Researcher: The target is flagellar assembly factor FliW from Alphaproteobacteria: MKDNNKTRQDTPMVDVAESLKIYEFPTGVPGFPDLKKFYIQKLKDGFYDPLKLMVSVDNPAISFILYPHVNGESLFDKESLCDFAKAYDREQNDVDIYSVVTVREPNGHLHLTTNLKAPIVLDPNCQKGWQHILTSKDSDLAFPLEGLSENFQKVRAQNHS

The starting nanobody, numbered sequentially: EVQLVESGGGLVQPGGSLRLSCAASDYTLSDSKNGWYRQAPGKGREFVAAIGYDDVALYADSVKGRFTISRDNSKNTVYLQMNSLRAEDTAVYYCAASSIWRPGFRYWGQGTQVTVSS

This is the structural model for those sequences.
Amino acid sequence: MKDNNKTRQDTPMVDVAESLKIYEFPTGVPGFPDLKKFYIQKLKDGFYDPLKLMVSVDNPAISFILYPHVNGESLFDKESLCDFAKAYDREQNDVDIYSVVTVREPNGHLHLTTNLKAPIVLDPNCQKGWQHILTSKDSDLAFPLEGLSENFQKVRAQNHS
Amino acid sequence: EVQLVESGGGLVQPGGSLRLSCAASDYTLSDSKNGWYRQAPGKGREFVAAIGYDDVALYADSVKGRFTISRDNSKNTVYLQMNSLRAEDTAVYYCAASSIWRPGFRYWGQGTQVTVSS
Repeated sequence: MKDNNKTRQDTPMVDVAESLKIYEFPTGVPGFPDLKKFYIQKLKDGFYDPLKLMVSVDNPAISFILYPHVNGESLFDKESLCDFAKAYDREQNDVDIYSVVTVREPNGHLHLTTNLKAPIVLDPNCQKGWQHILTSKDSDLAFPLEGLSENFQKVRAQNHS
Repeated sequence: EVQLVESGGGLVQPGGSLRLSCAASDYTLSDSKNGWYRQAPGKGREFVAAIGYDDVALYADSVKGRFTISRDNSKNTVYLQMNSLRAEDTAVYYCAASSIWRPGFRYWGQGTQVTVSS
């Protein structure tokens, strides 16, 4: 949808900076309970799709690579996505759901996995976030992202000079 | 090997300005996240400013409005413009960089001394 383009006139840099969405995590994230403010950093379009980066505003040395779970491209079933939203009194369409990605490079080959035991739930309307810890044993801590691993390996090789 | 080299430090009076530079070799800053940290005597290293892959800048509350981080991709260099300097800004300033694939900063410079004194 492109009907909201009428306000895309250049605004002062101050206005752009004030539109930065900073999510507050009331209880932090596991391992970093004192880091409570994060923002989602854009990555080069098409190059790193669909990954995003969540950066601590309090300590930008700390960041997390995120895999988005959207309709048709989610490793969680629809009932689970709805349950994650309901845990925070939201509907699924009111939240963005992610899982944290770990990158390893054994023998020079990229191997990406994602943690399906601890999805991240973001509410962009009130700018709050939670890392939702699953107690079920049905979820995988290191679910392989084989398609992305192969794609990023190709992209790295093609961009090598 | 990756090297980050800071420059531009020195002695300045309160209210003065300095511009720090961090030049990278064997590492492309335009594809990375970059930051400035500082360490005063007897204190731990503290966050000052960072610039993300998307060129969005973040600042510690103590320097917001006085310091500006920027990046010149054509020179593979990150800058810290420091204005309205105070005695509390006296520290060794370190440049940091890392790829988006790491959850922290992997590469650090050796630091440049900034001393604010009358």

All structures and binding effects here are computed estimates, awaiting experimental confirmation.

What happens with G52K, V56A and F105P?

Modeller: Binder Gly52 grazes FliW's Gln41, Val56 packs against its Leu20 and Tyr39, and Phe105 against its Pro60 and Ala61. The candidate comes out behind in the prediction, with no reliable pose. Shrinking two hydrophobic side chains may cost packing.

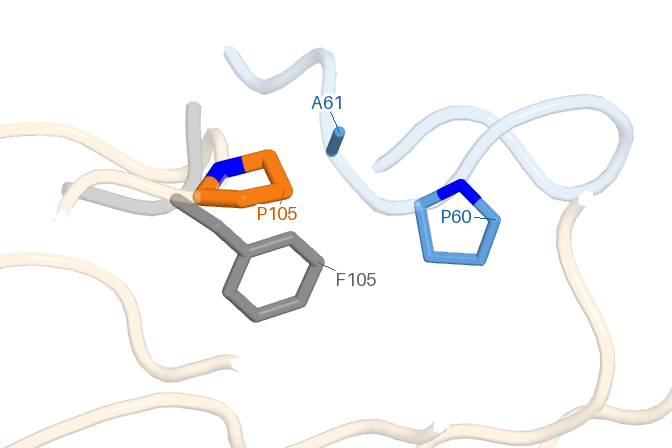
F105P near FliW's Pro60 and Ala61, overlaid on the earlier pose, with the old side chain gray, the new orange and target residues blue. The close-ups each come from a single predicted structure, whose polar contacts are dashed; the text goes by what most predictions agree on, which may be fewer bonds.

Researcher: And V56W with R102S?

Modeller: Val56 rests on FliW's Leu20 and Tyr39, while Arg102 brushes its Ser63. This pair is expected to reduce affinity. Placement is uncertain, though tryptophan could be too bulky here.

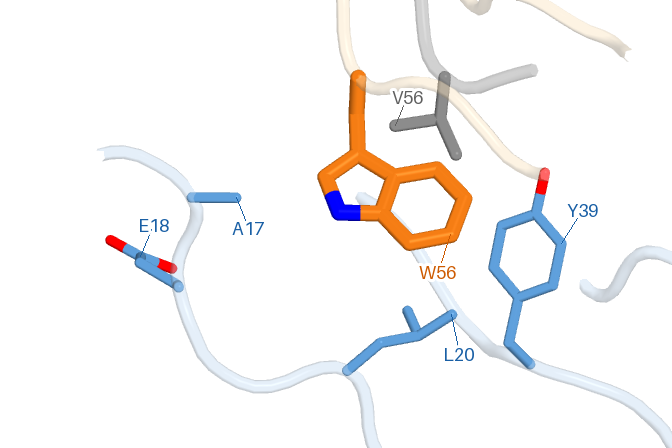
V56W beside FliW's Leu20 and Tyr39.

Researcher: What about Y53R, P103L and G104A?

Modeller: Tyr53 packs against FliW's Leu43 and Lys44, its backbone hydrogen-bonding to Gln41. Binder Pro103 skims target Ala61 and Ser63, and Gly104 pairs backbones with Ala61. The candidate scores below the working design, without a dependable pose. Arginine might repel target Lys44.

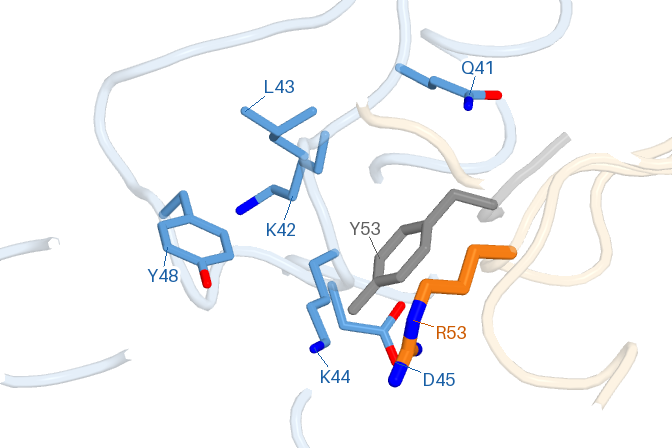
Y53R near FliW's Gln41, Leu43 and Lys44.

Researcher: Next, K33T, S99G and P103R?

Modeller: In CDR1, Lys33 hydrogen-bonds to FliW's Ser63. In CDR3, Ser99 has no steady partner and Pro103 grazes FliW's Ala61 and Ser63. The prediction puts this candidate behind, with its position unresolved. Trading proline away and adding glycine may loosen CDR3.

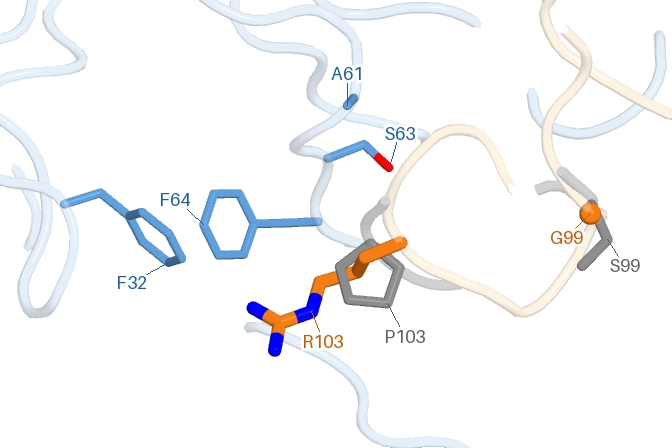
P103R and S99G with FliW's Ala61, Ser63 and Phe64.

Researcher: How do L58N and G104D fare?

Modeller: Leu58 lies against FliW's Tyr39, Val57 and Pro60, and Gly104 bonds to its Ala61 backbone. Predicted affinity falls, and no convincing pose emerges. Asparagine may suit that hydrophobic patch poorly, or aspartate may disturb the backbone pairing.

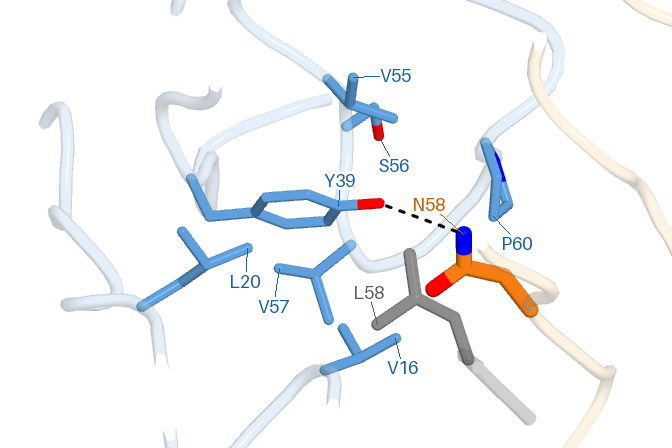
L58N among FliW's Tyr39, Val57 and Pro60.

Researcher: And V56I with P103T?

Modeller: Val56 touches FliW's Leu20 and Tyr39, and Pro103 lightly meets its Ala61 and Ser63. The candidate scores about level, so the starting design stays. In a shifted pose, Ile56 keeps only target Leu20, while Thr103 packs against target Ile62 and hydrogen-bonds to the Ser63 backbone. Gains and losses may cancel.

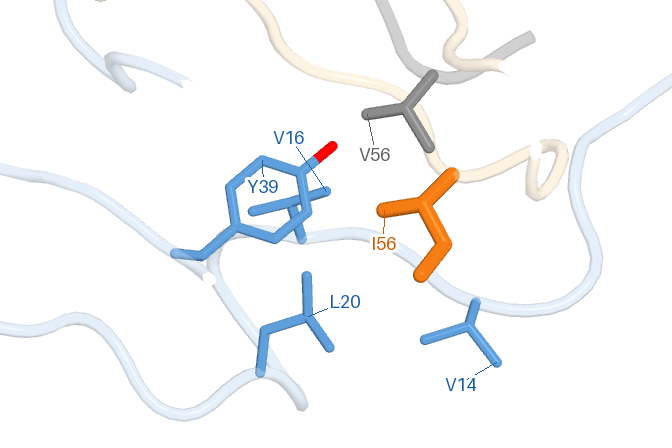
V56I beside FliW's Leu20 and Tyr39.

Researcher: What about Y53H and L58F in CDR2?

Modeller: Tyr53 contacts FliW's Gln41, Leu43 and Lys44, and Leu58 its Tyr39, Val57 and Pro60. The candidate comes out behind in the prediction. No trustworthy pose shows why, though phenylalanine may fit leucine's space badly.

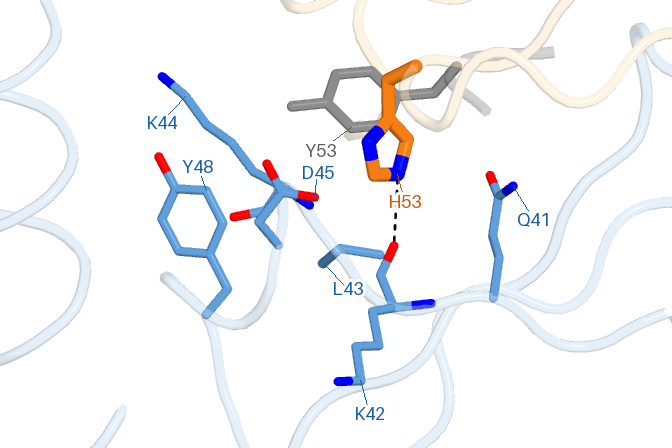
Y53H near FliW's Gln41, Leu43 and Lys44.

Researcher: And G52Q with W101Y?

Modeller: Gly52 skims FliW's Gln41, while Trp101 nestles among its Tyr48, Leu51, Ile65 and Phe152. These edits are expected to reduce affinity, and the pose is unresolved. A smaller, more polar ring may fill that hydrophobic site less well.

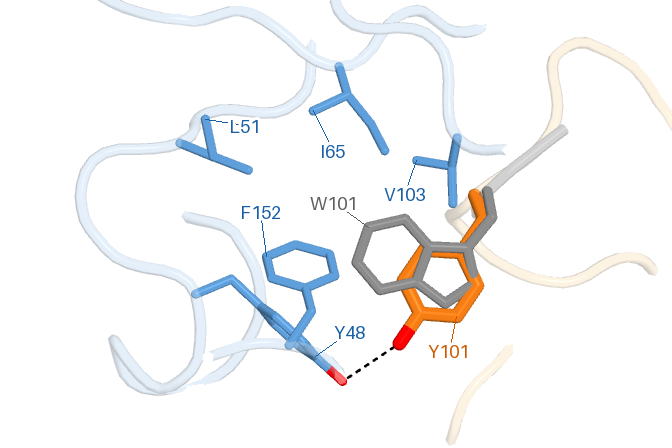
W101Y among FliW's Tyr48, Leu51, Ile65 and Phe152.

Researcher: What do G52L and I100V do?

Modeller: Gly52 only brushes FliW's Gln41, and Ile100 packs against its Leu43 and Tyr48. The candidate scores above the working design and replaces it. The pose shifts: Leu52 packs against target Tyr39, and Val100 keeps Leu43. Binder Asp31 and Arg102 gain salt bridges to target Lys44 and Glu105, respectively, and Trp101 trades target Ile65 for Leu110. Leucine's hydrophobic contact and the charge pairs plausibly help, but neither edit is isolated.

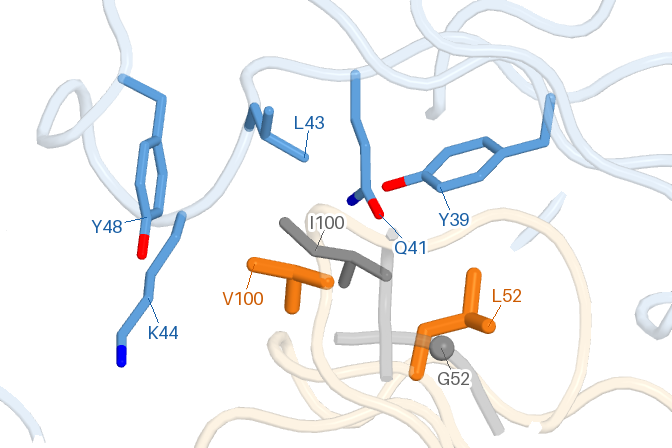
I100V and G52L with FliW's Tyr39, Leu43 and Tyr48.

Researcher: From there, D31P and P103I?

Modeller: Asp31 forms a salt bridge with FliW's Lys44, and Pro103 grazes its Ser63 and Ile65. The prediction places this pair behind. The binder moves, Pro31 meeting target Tyr48 and Ile103 meeting target Ile62 and Phe64. That packing probably cannot repay the lost salt bridge and framework Tyr37's lost hydrogen bond to FliW's Ala61 backbone.

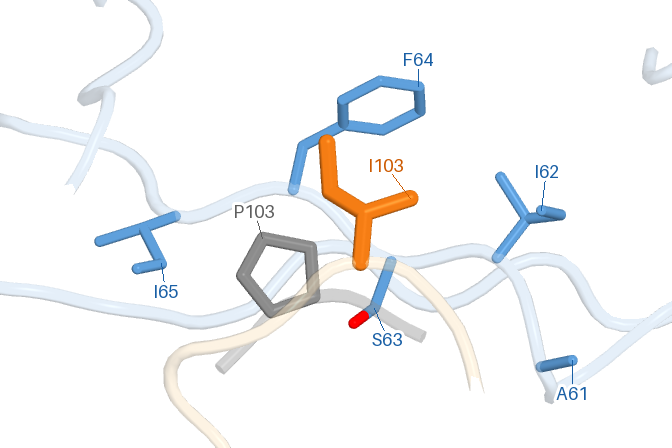
P103I near FliW's Ile62, Ser63 and Phe64.

Researcher: And Y53H with P103Q?

Modeller: Tyr53 now leans on FliW's Lys44, and Pro103 skims its Ser63 and Ile65. Predicted affinity is about unchanged, so neither edit is kept. In a shifted pose, His53 hydrogen-bonds with target Lys44 and Gln103 with the Ser63 backbone. Binder Gly104 loses its bond to target Ser63, and Phe105 leaves target Pro60, perhaps offsetting the gains.

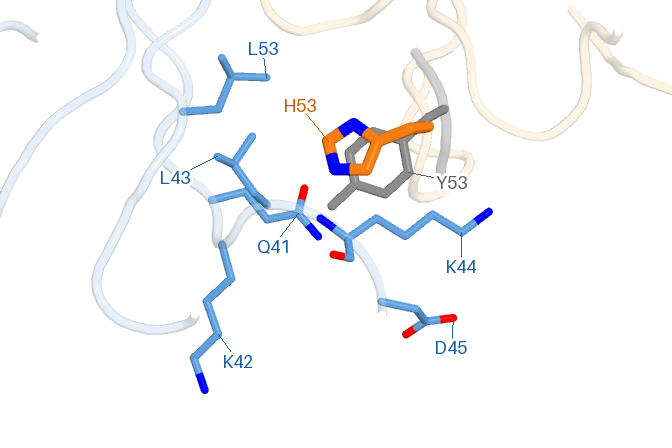
Y53H beside FliW's Lys42, Leu43 and Lys44.

Researcher: What about D31E and V100S?

Modeller: Asp31 pairs with FliW's Lys44, and Val100 rests on its Leu43. The candidate comes out ahead in the prediction, becoming the working design. Glu31 preserves the salt bridge, while Ser100 makes only glancing contacts. Binder Trp101 now reaches target Leu43, and framework Phe47 gains target Asp58 and Asn59. A smaller residue at 100 may let its neighbours settle closer.

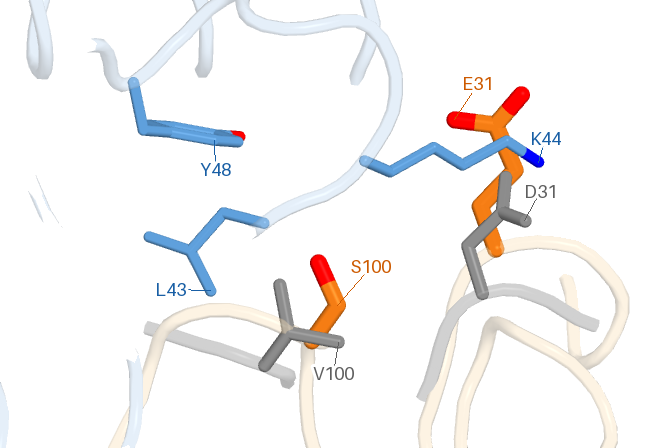
V100S and D31E with FliW's Leu43, Lys44 and Tyr48.

Researcher: Next, A50F, Y53I and F105L?

Modeller: Ala50 touches FliW's Pro60, Tyr53 its Lys44, and Phe105 its Pro60 and Ala61. The trio is expected to reduce affinity. Phe50 keeps target Pro60, Ile53 packs against target Leu43 and Lys44, and Leu105 retains only Ala61. Thinner packing at 105 may contribute, as may binder Asp54 approaching the similarly charged target Glu18.

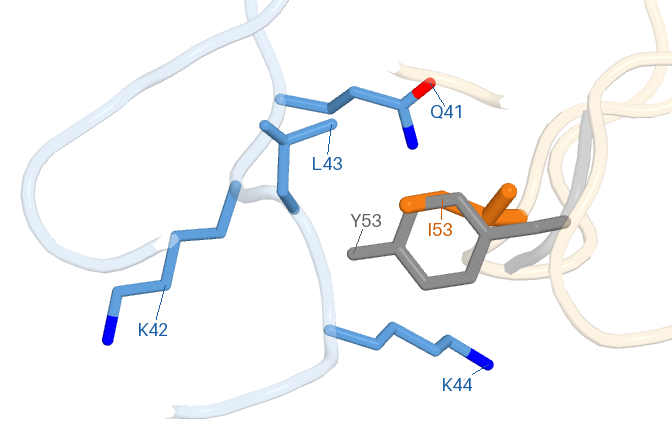
Y53I near FliW's Leu43 and Lys44.

Researcher: How about S100I with P103T?

Modeller: Ser100 brushes FliW around Leu43, Lys44 and Tyr48, and Pro103 packs against its Ile65. This candidate scores far below the working design. Ile100 packs against the first three, but Thr103 makes only faint contacts. Framework Phe47 loses target Asp58 and Asn59, and binder Gly104 its bond to target Ser63. Extra bulk at 100 may unseat contacts elsewhere.

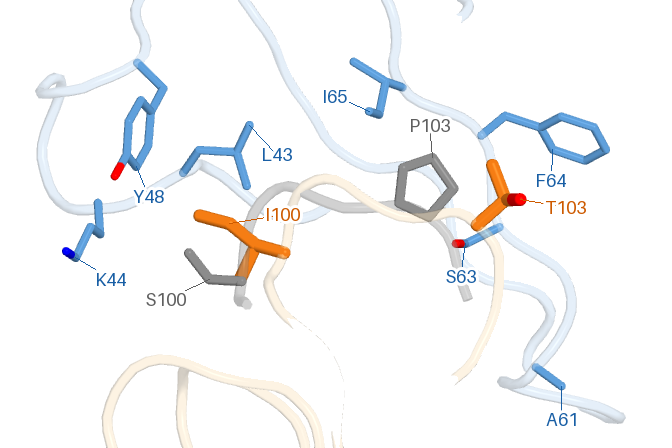
S100I and P103T with FliW's Leu43, Tyr48, Ser63 and Ile65.

Researcher: And K33I together with S100I and P103T?

Modeller: Lys33 now lacks a steady partner, Ser100 skims the same FliW patch, and Pro103 touches its Ile65. The prediction is roughly level with the working design, which stays. The pose shifts, with Ile33 against target Leu53, Ile100 packing as before and Thr103 against target Ser63. Only K33I distinguishes this from the previous candidate, so it accounts for the recovery, perhaps by replacing an unpaired charge with hydrophobic contact.

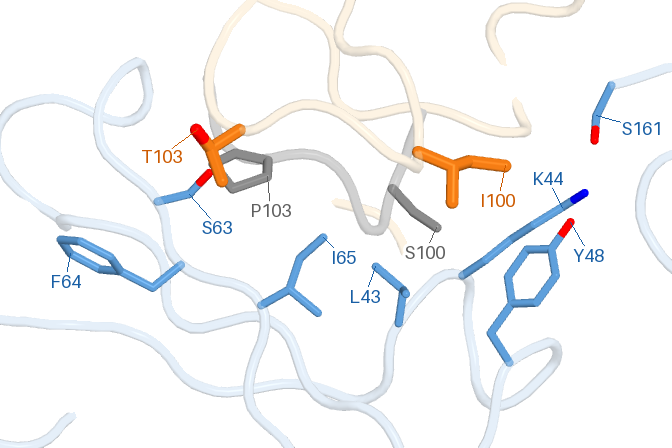
S100I and P103T near FliW's Leu43, Tyr48 and Ser63, with the old binder overlaid on the new pose.

Researcher: What about E31D, P103T and R106Q?

Modeller: Glu31 pairs with FliW's Lys44, Pro103 touches its Ile65, and Arg106 has no steady contact. These edits are expected to enhance affinity and are kept. In a shifted pose, Asp31 retains the salt bridge and Gln106 remains unengaged. Thr103 hydrogen-bonds to the target backbone at Ala61 and Ser63, and Gly104 again pairs with Ala61. These bonds may anchor CDR3, although threonine's mixed results suggest it depends on its surroundings.

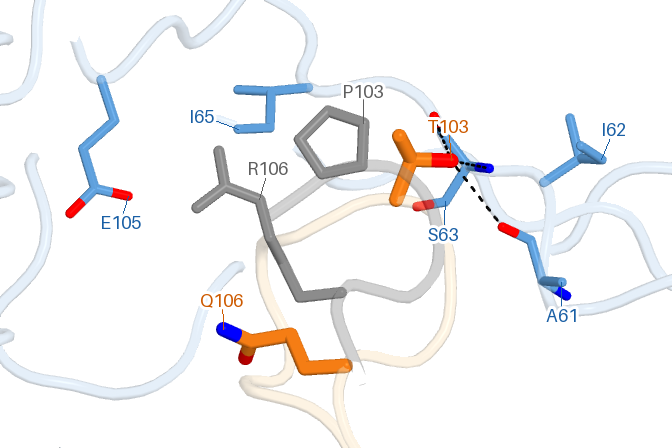
P103T and R106Q with FliW's Ala61, Ser63 and Glu105.

Researcher: Which design is best overall?

Modeller: That last candidate, carrying G52L, I100S, P103T and R106Q relative to the start. It comes out far ahead of the starting design in the prediction, with a confidently modelled interface: EVQLVESGGGLVQPGGSLRLSCAASDYTLSDSKNGWYRQAPGKGREFVAAILYDDVALYADSVKGRFTISRDNSKNTVYLQMNSLRAEDTAVYYCAASSSWRTGFQYWGQGTQVTVSS

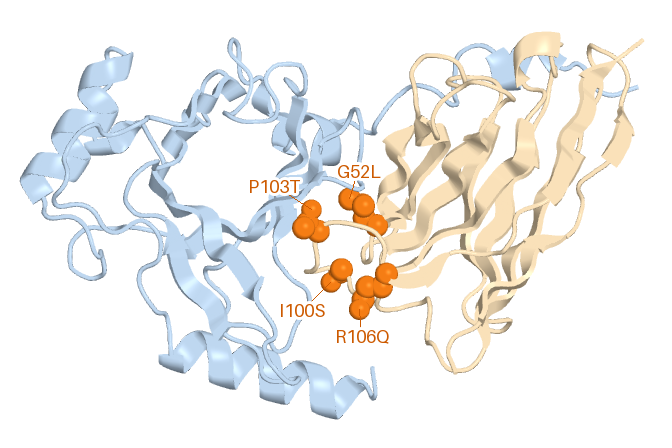
The final complex, with FliW pale blue, the binder pale orange and side chains differing from the start as orange spheres.

Researcher: So what does FliW want from a binder?

Modeller: The predictions favor hydrophobic cover for its Tyr39, Val57, Pro60 and Ala61, supplied by binder Phe47, Ala50, Leu52, Val56, Leu58 and Phe105. Binder Trp101 provides a large ring against target Phe47, Val103, Leu110 and Phe152, and Tyr53 lies along target residues 41 to 44. Binder Tyr37, Thr103 and Gly104 hydrogen-bond to the backbone around target Ala61. An acidic residue at binder position 31 complements target Lys44, and Arg102 complements target Glu105, despite nearby Arg156.

The predictions lean against losing the acid at 31, bulk at 100 while Lys33 remains, long polar residues at 52, large size changes at 56, and replacing Leu58, Trp101, Gly104 or Phe105. Each warning rests on combined edits, so it remains an inference.